Changes to an antibody Fv against 2'-deoxynucleoside 5'-phosphate N-hydrolase 1

Target, 2'-deoxynucleoside 5'-phosphate N-hydrolase 1 isoform X2 from Percomorphaceae (residues unprefixed): MNVYFCGSIRGGRDDVHVYRRIVQKLQSYGSVLTEHVSCSELTDRVIVAEVTQPSLGVGYELGRAVDMKKKILCLFRPSSGRRLSAMIRGAEDGEMFTVKDYREEEVEKVLEEFFNNLKRT

Starting Fv (heavy chain H:, light chain L:, each numbered sequentially): VH: QVQLVQSGAEVKKPGASVKVSCKASGYTFTNDYIHWVRQAPGQGLEWMGYINLNNDTTKYHQNFKDRVTMTRDTSISTAYMELSRLRSDDTAVYYCARSTDDIGLPGAMGYWGQGTTVTVSS VL: DIVMSQSPSSLSASVGDRVTITCKSSQSIFSFQFDIYLLAWYQQKPGKSPKLLIYWADFRESGVPDRFSGSGSGTDFTLTISSLQPEDFATYYCQQHFRGTTFGQGTKLEIK

Here is the predicted structure of the unmutated complex.
């Protein structure tokens, strides 16, 4: 299975170590692409987006992924003190577009739950 | 602190091969890339390729792909670049560089070796 | 290859001057994945290894003086030295790492 990870690092270095942890876990579920491409160039793909840092670039990728009918998981850290965009919250449908709040120590469990449910569909 | 120490200067004849080493210290093995960049006298920087230290995946620039081999030995934290069928225009300083992490992708090159002068002359 | 074109090829300036070096990419080097431009700036003094100054177009590397800054949008990028110092005599290179790696041809900065 191909997994596309995206997440803005414009918020600074605090996010980089969390994103590495997510990517390391995602590698256990399939190939995590390591080159810079748009999600529109990819087939047979699950999208995992870390959305704590607001980003038009990540939002653009998510919009393209929705139009292409990809399965999407958005991960948000409330501990950041930020509020998640209403655009992302409002897109949640629990089937194709899932939003999960997490603390850093829980992220592997959140990913396990998502990918286990993915196998059932 | 991350340091990259390269092997010493080499003098070679046309047609020979050279193998330059790059020993890393003070680093961790997660999604790291070692790049090789050369600079001919009075010229700019020329990227030759990289090796991903976690999985031995390589990417070579088209100009070198038929003559270059990049390898690593994780037991001694050392990367190697071997250039074969040397020509006089391969005379240059050869650098190794470690890219800064972009979450497992090749980033900007934050740590550079001191350079290895390779002179190719008859 | 993505071509990185620097301008000017060389310049002379006085201590205290504001200096601007530009770099233009032949195609987009923006990562939607990470929301950054994959562009770096390096300084190289004679006989020395290159030194990273700026990464992600506008992030200053640790230990680099505040007088160095990067900016840019689209395909056009700028390195600015706000008040030139004698130790800034060097050649400056831009570099993309979006697809492979390409360096600009360099800009030689001479101090009067």
């Amino acid at each position: 299975m191909n997994v596309y990870f995206c997440g803005s690092i414009r918020g600074g270095r605090d996010d980089v170590h969390v994103y590495r942890r997510i990517v390391q876990k995602l590698q256990s579920y399939g190939s995590v692409l390591t080159e810079h491409v748009s999600c529109s160039e990819l087939t047979d793909r699950v999208i995992v987006a870390e959305v704590t840092q607001p980003s038009l670039g990540v939002g653009y990728e998510l919009g393209r992924a929705v139009d292409m009918k990809k399965k999407i998981l958005c991960l948000f850290r409330p501990s950041s003190g930020r509020r998640l965009s209403a655009m992302i919250r409002g897109a949640e449908d629990g089937e194709m577009f899932t939003v999960k709040d997490y603390r850093e120590e829980e992220v592997e469990k959140v990913l396990e739950e998502f990918f286990n449910n993915l196998k059932r569909t | 602190q991350v340091q990259l120490v390269q092997s010493g200067a080499e003098v070679k004849k046309p047609g020979a091969s050279v193998k330059v080493s790059c020993k890393a210290s003070g680093y961790t093995f997660t999604n790291d890339y070692i790049h090789w960049v050369r600079q001919a006298p009075g010229q700019g920087l020329e990227w030759m390729g990289y090796i991903n230290l976690n999985n031995d995946t390589t990417k070579y620039h088209q100009n070198f792909k038929d003559r270059v081999t990049m390898t690593r030995d994780t037991s001694i934290s050392t990367a190697y670049m071997e250039l074969s069928r040397l020509r006089s225009d391969d005379t240059a300083v050869y650098y190794c560089a470690r890219s800064t992490d972009d979450i497992g992708l090749p980033g900007a090159m934050g740590y550079w070796g001191q350079g290895t002068t390779v002179t190719v002359s008859s | 290859d993505i071509v990185m074109s620097q301008s000017p090829s060389s310049l002379s300036a006085s201590v205290g001057d504001r200096v601007t070096i530009t770099c233009k990419s032949s195609q987009s080097i923006f990562s939607f994945q990470f929301d950054i431009y994959l562009l770096a700036w390096y300084q190289q003094k004679p006989g020395k290894s290159p030194k990273l100054l700026i990464y992600w177009a506008d992030f200053r590397e640790s230990g680099v003086p505040d007088r160095f800054s990067g900016s840019g949008s689209g395909t056009d990028f700028t390195l600015t030295i706000s008040s030139l110092q004698p130790e800034d005599f060097a050649t400056y290179y831009c570099q993309q790492h979006f697809r492979g790696t390409t360096f600009g041809q360099g800009t030689k900065l001479e101090i009067k």

All structures, and all verdicts on whether a change helped, harmed or preserved binding, were computed rather than measured.

1. With L:S31E + L:W56A + L:D58S, predicted affinity fell below that of the starting design, which remained the running best. L:S31 in CDR-L1 had hydrogen-bonded to the target's H36, while in CDR-L2 L:W56 had rested against I9 and L:D58 had formed a salt bridge with R10. The mutant could not be placed reliably on the target, so its contacts were unknown and no single change could be blamed.

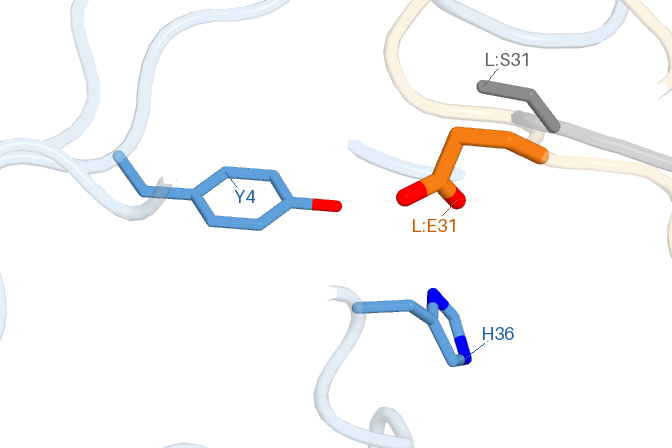
L:S31E beside Y4 and H36, with the old side chain in gray, the new one in orange and target residues in blue. These views use one predicted model apiece and draw its polar contacts as dashes; some don't hold up in repeat predictions, and the text doesn't count them.

2. L:Q33F + L:Y55W was disfavored by the calculation. L:Q33 in CDR-L1 had lain against Y4 and C6 and hydrogen-bonded to the backbone of F5 and, through its own backbone, to G7. Framework residue L:Y55 had only grazed R13. No dependable complex emerged, but a phenylalanine side chain cannot reproduce glutamine's hydrogen bonding, which may have contributed.

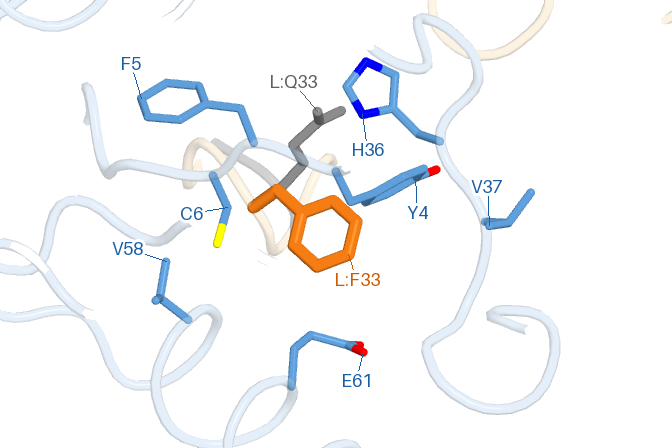
L:Q33F among target residues including Y4, F5, C6 and H36.

3. H:D56G + H:D101L + L:R60L was predicted to be neutral and was not kept. Neither H:56 nor L:60 touched the target steadily, before or after. Leucine at H:101 in CDR-H3 gave up a salt bridge with R20, but the neighboring H:D102 formed one instead, possibly compensating. The bridge from L:D58 to R10 also disappeared without an evident net cost.

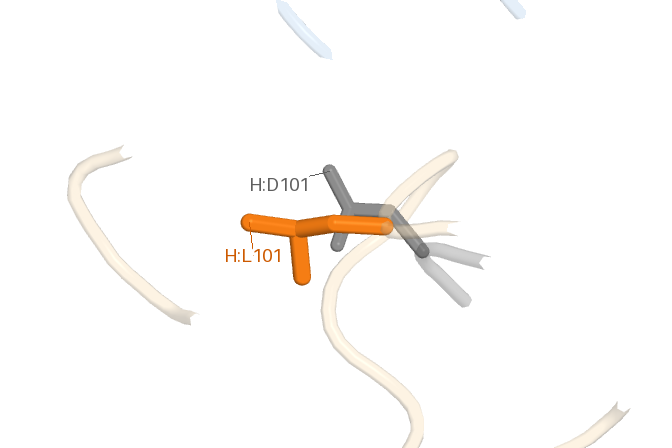
H:D101L, with the old binder superimposed on the new pose and no target residue near enough to draw.

4. Predicted affinity fell sharply with H:T57N + L:F32S + L:Q33E. H:T57 in CDR-H2 had made no lasting contact, whereas L:F32 in CDR-L1 had leaned on G57, Y60 and E61. The mutant's binding mode was too uncertain to interpret. A negative charge at L:33, in place of an amide bonded to the target backbone, was a plausible liability, though it was not tested alone.

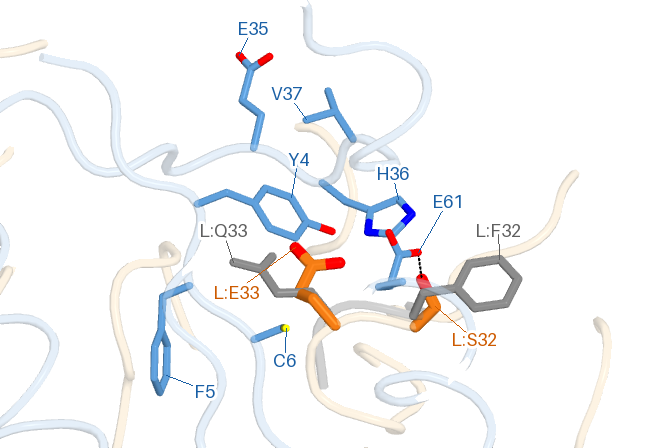
L:Q33E and L:F32S with target residues including Y4, F5, C6 and E61.

5. L:Q33L + L:D58S was inferior to the running best by the score. Leucine kept the contacts with Y4 and C6 and the main-chain bond to G7, and it reached T34 and E61, but the hydrogen bond to F5 was gone. Serine at L:58 lost the salt bridge with R10, and several contacts with H36 lapsed. The added packing apparently did not make up for these losses.

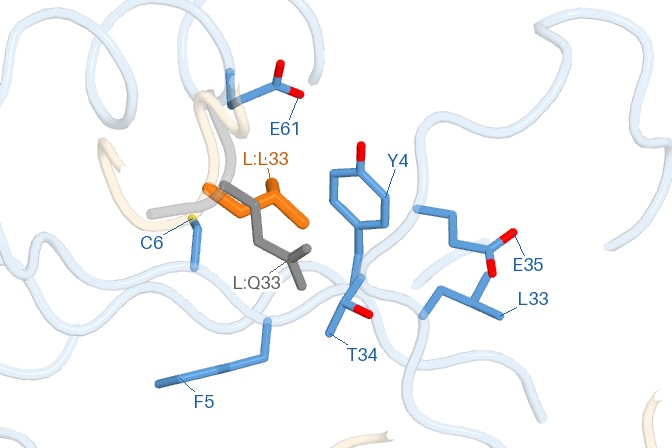
L:Q33L with its target neighbors, among them Y4, F5, C6, T34 and E61.

6. H:L53P + H:N54R + L:F32S was favored by the calculation and became the running best. In CDR-H2, H:53 stayed off the target, while the longer arginine at H:54 reached Q27. Serine at L:32 left Y60, stayed against G57 and hydrogen-bonded to E61, a natural partner for a hydroxyl. Elsewhere H:D32 gained a salt bridge with R20, H:K59 met E35 and H:L105 met V23, although H:L105 and L:S31 let go of H36. The gain could have come from either chain.

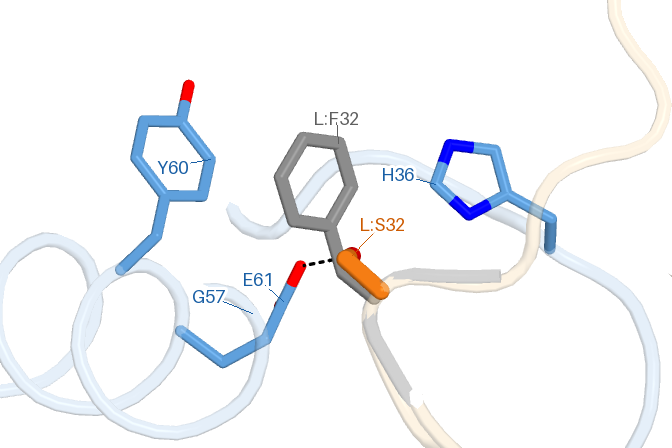
L:F32S next to H36, G57, Y60 and E61.

7. Predicted affinity rose with L:Y37D + L:F98Y, and both changes were carried forward. L:37 in CDR-L1 had no persistent contact as either residue. Tyrosine at L:98 in CDR-L3 kept an aromatic ring against H36, as phenylalanine had, and H:K59 lost its packing against E35. The contacts did not explain the improvement.

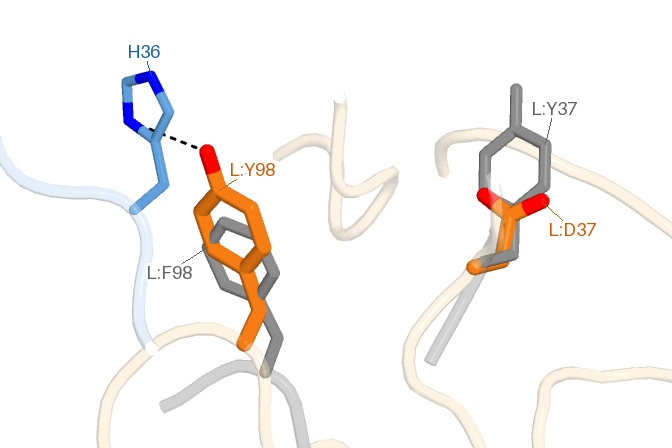
L:F98Y and L:Y37D, shown with H36.

8. H:D102F + H:I103L was predicted to be deleterious. Both original CDR-H3 residues had skimmed a target helix, H:D102 at V16 and R20, and H:I103 at V16, Y19, R20 and V23. Phenylalanine settled against V16 and leucine against Y19, but H:N31 lost a hydrogen bond to Q24. That loss, or the removal of an acid near R20, may have outweighed the closer hydrophobic fit.

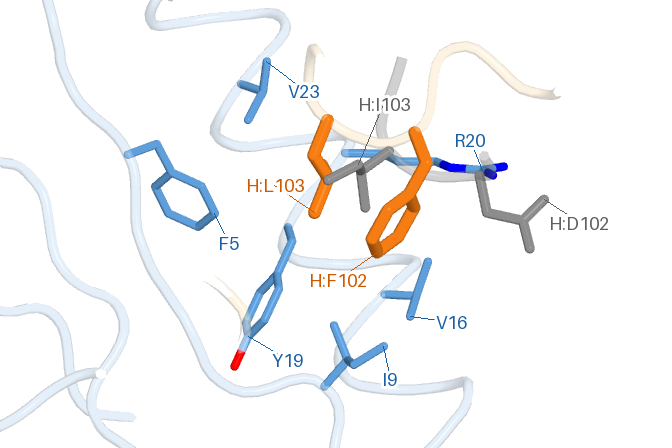
H:I103L and H:D102F with target residues including V16, Y19, R20 and V23.

9. The calculation disfavored H:S99E + H:I103L. Leucine again lay against Y19, while H:L105 lost its contact with V23. H:99 in CDR-H3 did not engage the target as serine or as glutamate, so any effect of the larger, charged residue was probably indirect, perhaps through the shape of the loop.

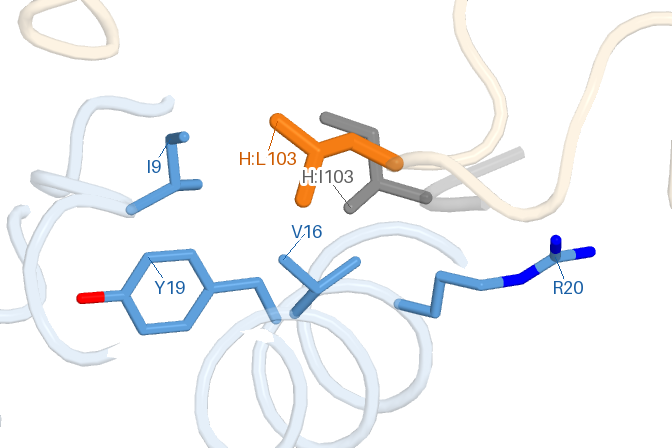
H:I103L near I9, V16, Y19 and R20.

10. H:K59N + L:F59Y left predicted affinity about the same, and the running best was retained. In CDR-H2, asparagine replaced lysine's salt bridge to E35 with a hydrogen bond. In CDR-L2, tyrosine lay against R13 as phenylalanine had. Each position kept its partner, which may be why the pair was tolerated.

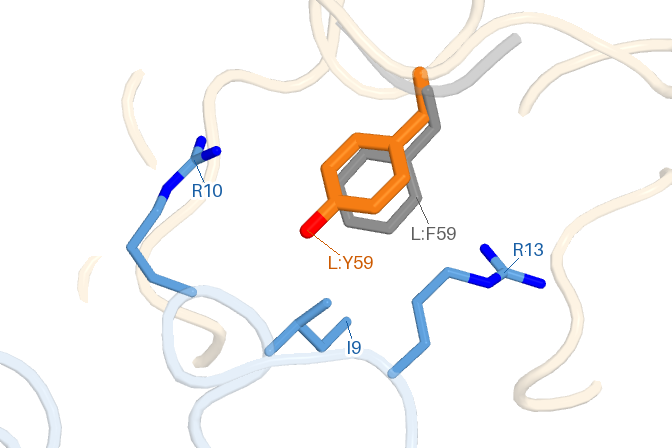
L:F59Y beside I9, R10 and R13.

11. H:K59N + L:Q33T was far inferior by the score. This time asparagine at H:59 had no stable contact with E35. Threonine at L:33 touched Y4, C6 and E61 and kept the main-chain bond to G7, but it lacked glutamine's hydrogen bonds to Y4 and the F5 backbone. Since H:K59N had been tolerated in mutant 10, the short, branched threonine was the likelier cause.

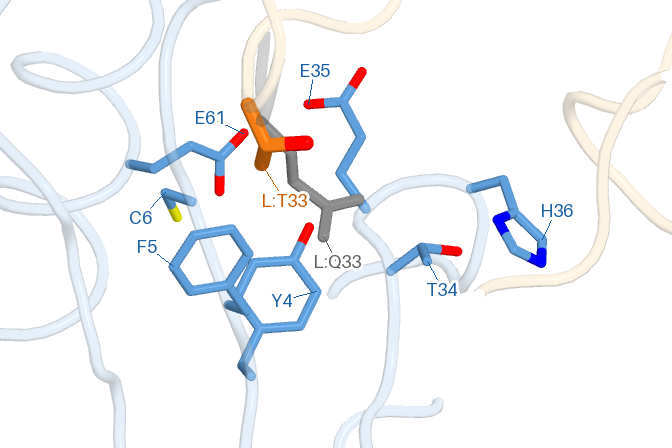
L:Q33T among target residues including Y4, F5, C6 and E61.

12. With H:D102S + H:P106G, both in CDR-H3, predicted affinity fell. Serine retained only a glancing contact with R20, and glycine merely brushed T34, against which proline had rested. The bond from H:N31 to Q24 was also lost. Exchanging rigid proline for glycine may have loosened the loop, but that effect could not be separated from the loss of the acid.

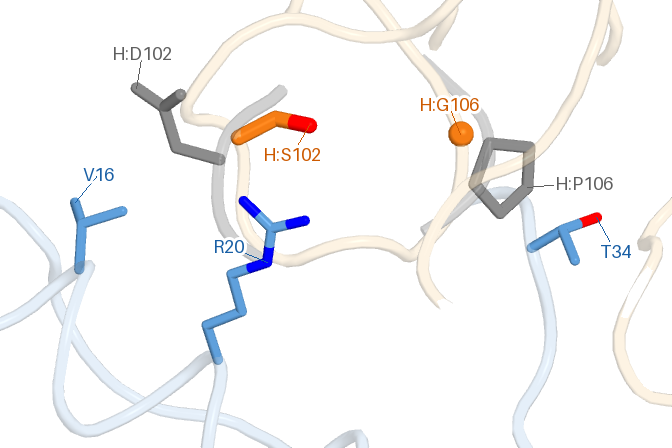
H:D102S and H:P106G with V16, R20 and T34.

13. L:F34S + L:G100K was predicted to be strongly deleterious. Serine at L:34 in CDR-L1 still touched I9 and kept the main-chain bond to it, but the ring's contact with F5 vanished. In CDR-L3, the backbone of L:G100 had hydrogen-bonded to E35, whereas lysine scarcely reached that residue despite its complementary charge. Either loss could have mattered, and new packing between L:Q33 and F5 evidently did not compensate.

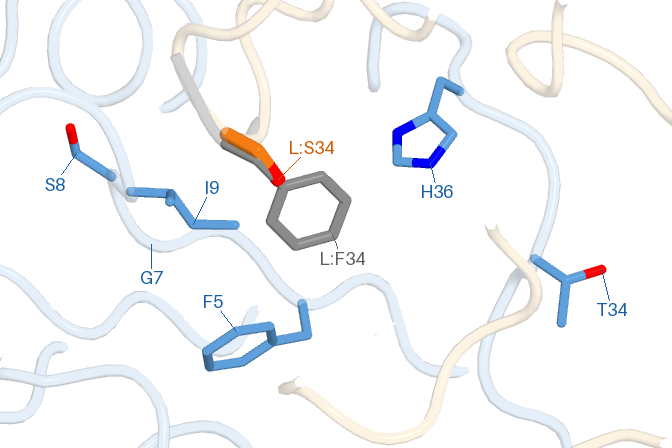
L:F34S with nearby target residues, including F5, I9 and H36.

14. H:S99E + H:D102F + H:I103L scored as inferior to the running best. H:E99 stayed off the target, H:F102 only grazed R20, and H:L103 lay against Q27 instead of Y19. H:L105 gained Y19 and R20, while H:P106 left T34. This suggested that CDR-H3 had shifted along the helix, unprofitably, even though H:R98 was no longer close to the like-charged R20.

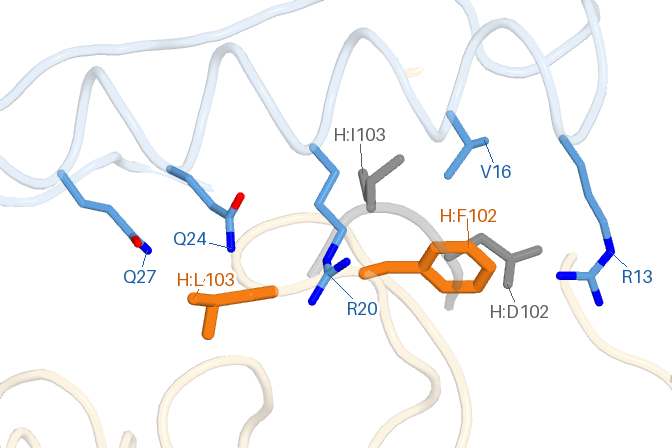
H:I103L and H:D102F with R13, V16, R20, Q24 and Q27, the old binder superimposed on the new pose.

15. L:Q33E + L:I36L was disfavored by the calculation. Leucine at L:36 in CDR-L1 preserved isoleucine's contact with I9. Glutamate at L:33 hydrogen-bonded to Y4 and H36, but it lost the bond to the F5 backbone and sat near the acidic E61. Charge repulsion and the missing amide donor offered a likely explanation, consistent with mutant 4.

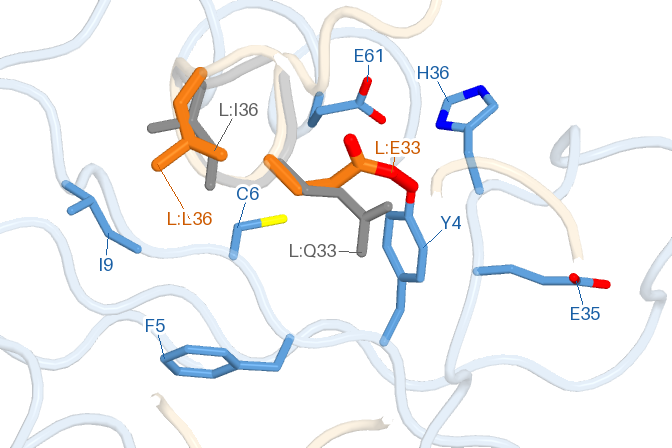
L:Q33E and L:I36L with target residues including Y4, F5, I9, H36 and E61.

16. H:I103L + L:I36T was predicted to be beneficial and became the running best. Leucine rested against Y19, while threonine kept the contact with I9 and added a hydrogen bond to R10. L:Q33 gained packing with F5 and L:D35 with R10, and H:R98 no longer lay near R20, although L:F34 lost its packing with I9 and L:F59 with R13. H:I103L had appeared in three inferior mutants, which pointed toward the threonine, able to serve both a nonpolar and a polar neighbor. Neither change was tested alone, however.

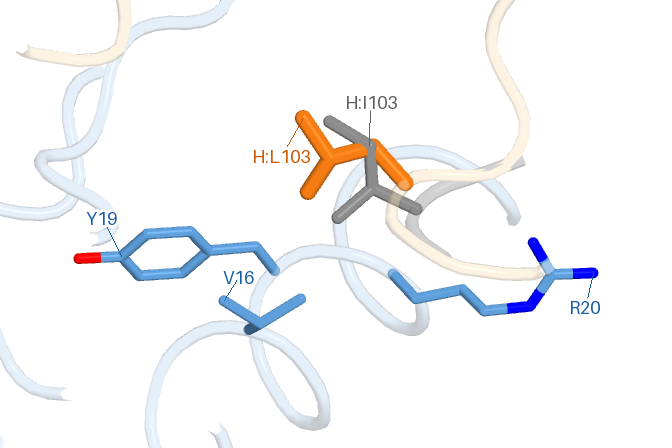
H:I103L beside V16, Y19 and R20.

17. H:Y33D + L:Y55W brought a large fall in predicted affinity. H:Y33 in CDR-H1 had rested against T34 and L:Y55 had lightly touched R13, but neither replacement held a contact. The hydrogen bonds from H:N31 to Q24 and H:Y50 to T34 disappeared, as did the salt bridge from H:D32 to R20. These losses suggested that the H:Y33 ring supported its neighbors, although L:Y55W, also present in mutant 2, may have shared the blame.

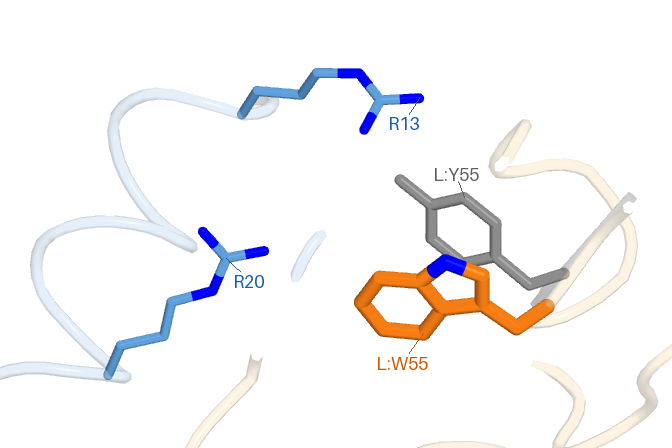
L:Y55W with R13 and R20.

The best design overall was mutant 16, which was far superior to the start by the score and had a confidently predicted interface. It carried H:L53P + H:N54R + H:I103L + L:F32S + L:I36T + L:Y37D + L:F98Y.

Final sequence: VH: QVQLVQSGAEVKKPGASVKVSCKASGYTFTNDYIHWVRQAPGQGLEWMGYINPRNDTTKYHQNFKDRVTMTRDTSISTAYMELSRLRSDDTAVYYCARSTDDLGLPGAMGYWGQGTTVTVSS VL: DIVMSQSPSSLSASVGDRVTITCKSSQSIFSSQFDTDLLAWYQQKPGKSPKLLIYWADFRESGVPDRFSGSGSGTDFTLTISSLQPEDFATYYCQQHYRGTTFGQGTKLEIK

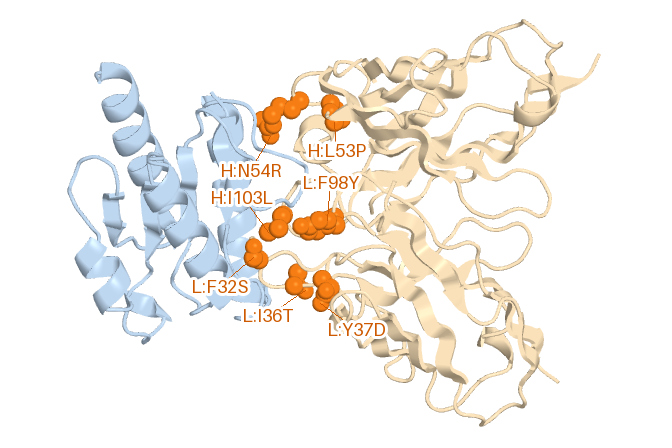
The whole final complex, with the target in pale blue, the binder in pale orange and side chains that differ from the start as orange spheres.

The predictions favored a binder whose CDR-L1 followed the target from Y4 to R10, pairing backbone hydrogen bonds with well-matched side chains. Because changes always came in groups, preferences at single positions remained inferences. The clearest was for glutamine at L:33, a neutral amide able to reach the F5 backbone. Around it, the favored design had a small hydroxyl at L:32 for E61, an aromatic ring at L:34 for F5 and H36, aspartate at L:35 for S8 and S55, and threonine at L:36 for I9 and R10. L:W56 covered I9 and V16, L:D58 paired with R10, and L:Y98 lay against H36.

On the heavy chain, the predictions favored rings at H:Y33 and H:P106 against T34, and aliphatic residues at H:103 and H:105 against Y19 and V23. Polar partners surrounded these: H:N31 for Q24, H:D32 for R20, H:R54 for Q27 and a hydrogen-bond donor at H:59 for E35. The calculation disfavored mutants that made L:33 hydrophobic, shorter or acidic, removed the ring at L:34, L:56, H:33 or H:106, replaced H:D102, or introduced H:S99E or L:Y55W. Extra hydrophobic contact was generally not rewarded when established hydrogen bonds or salt bridges were lost along with it.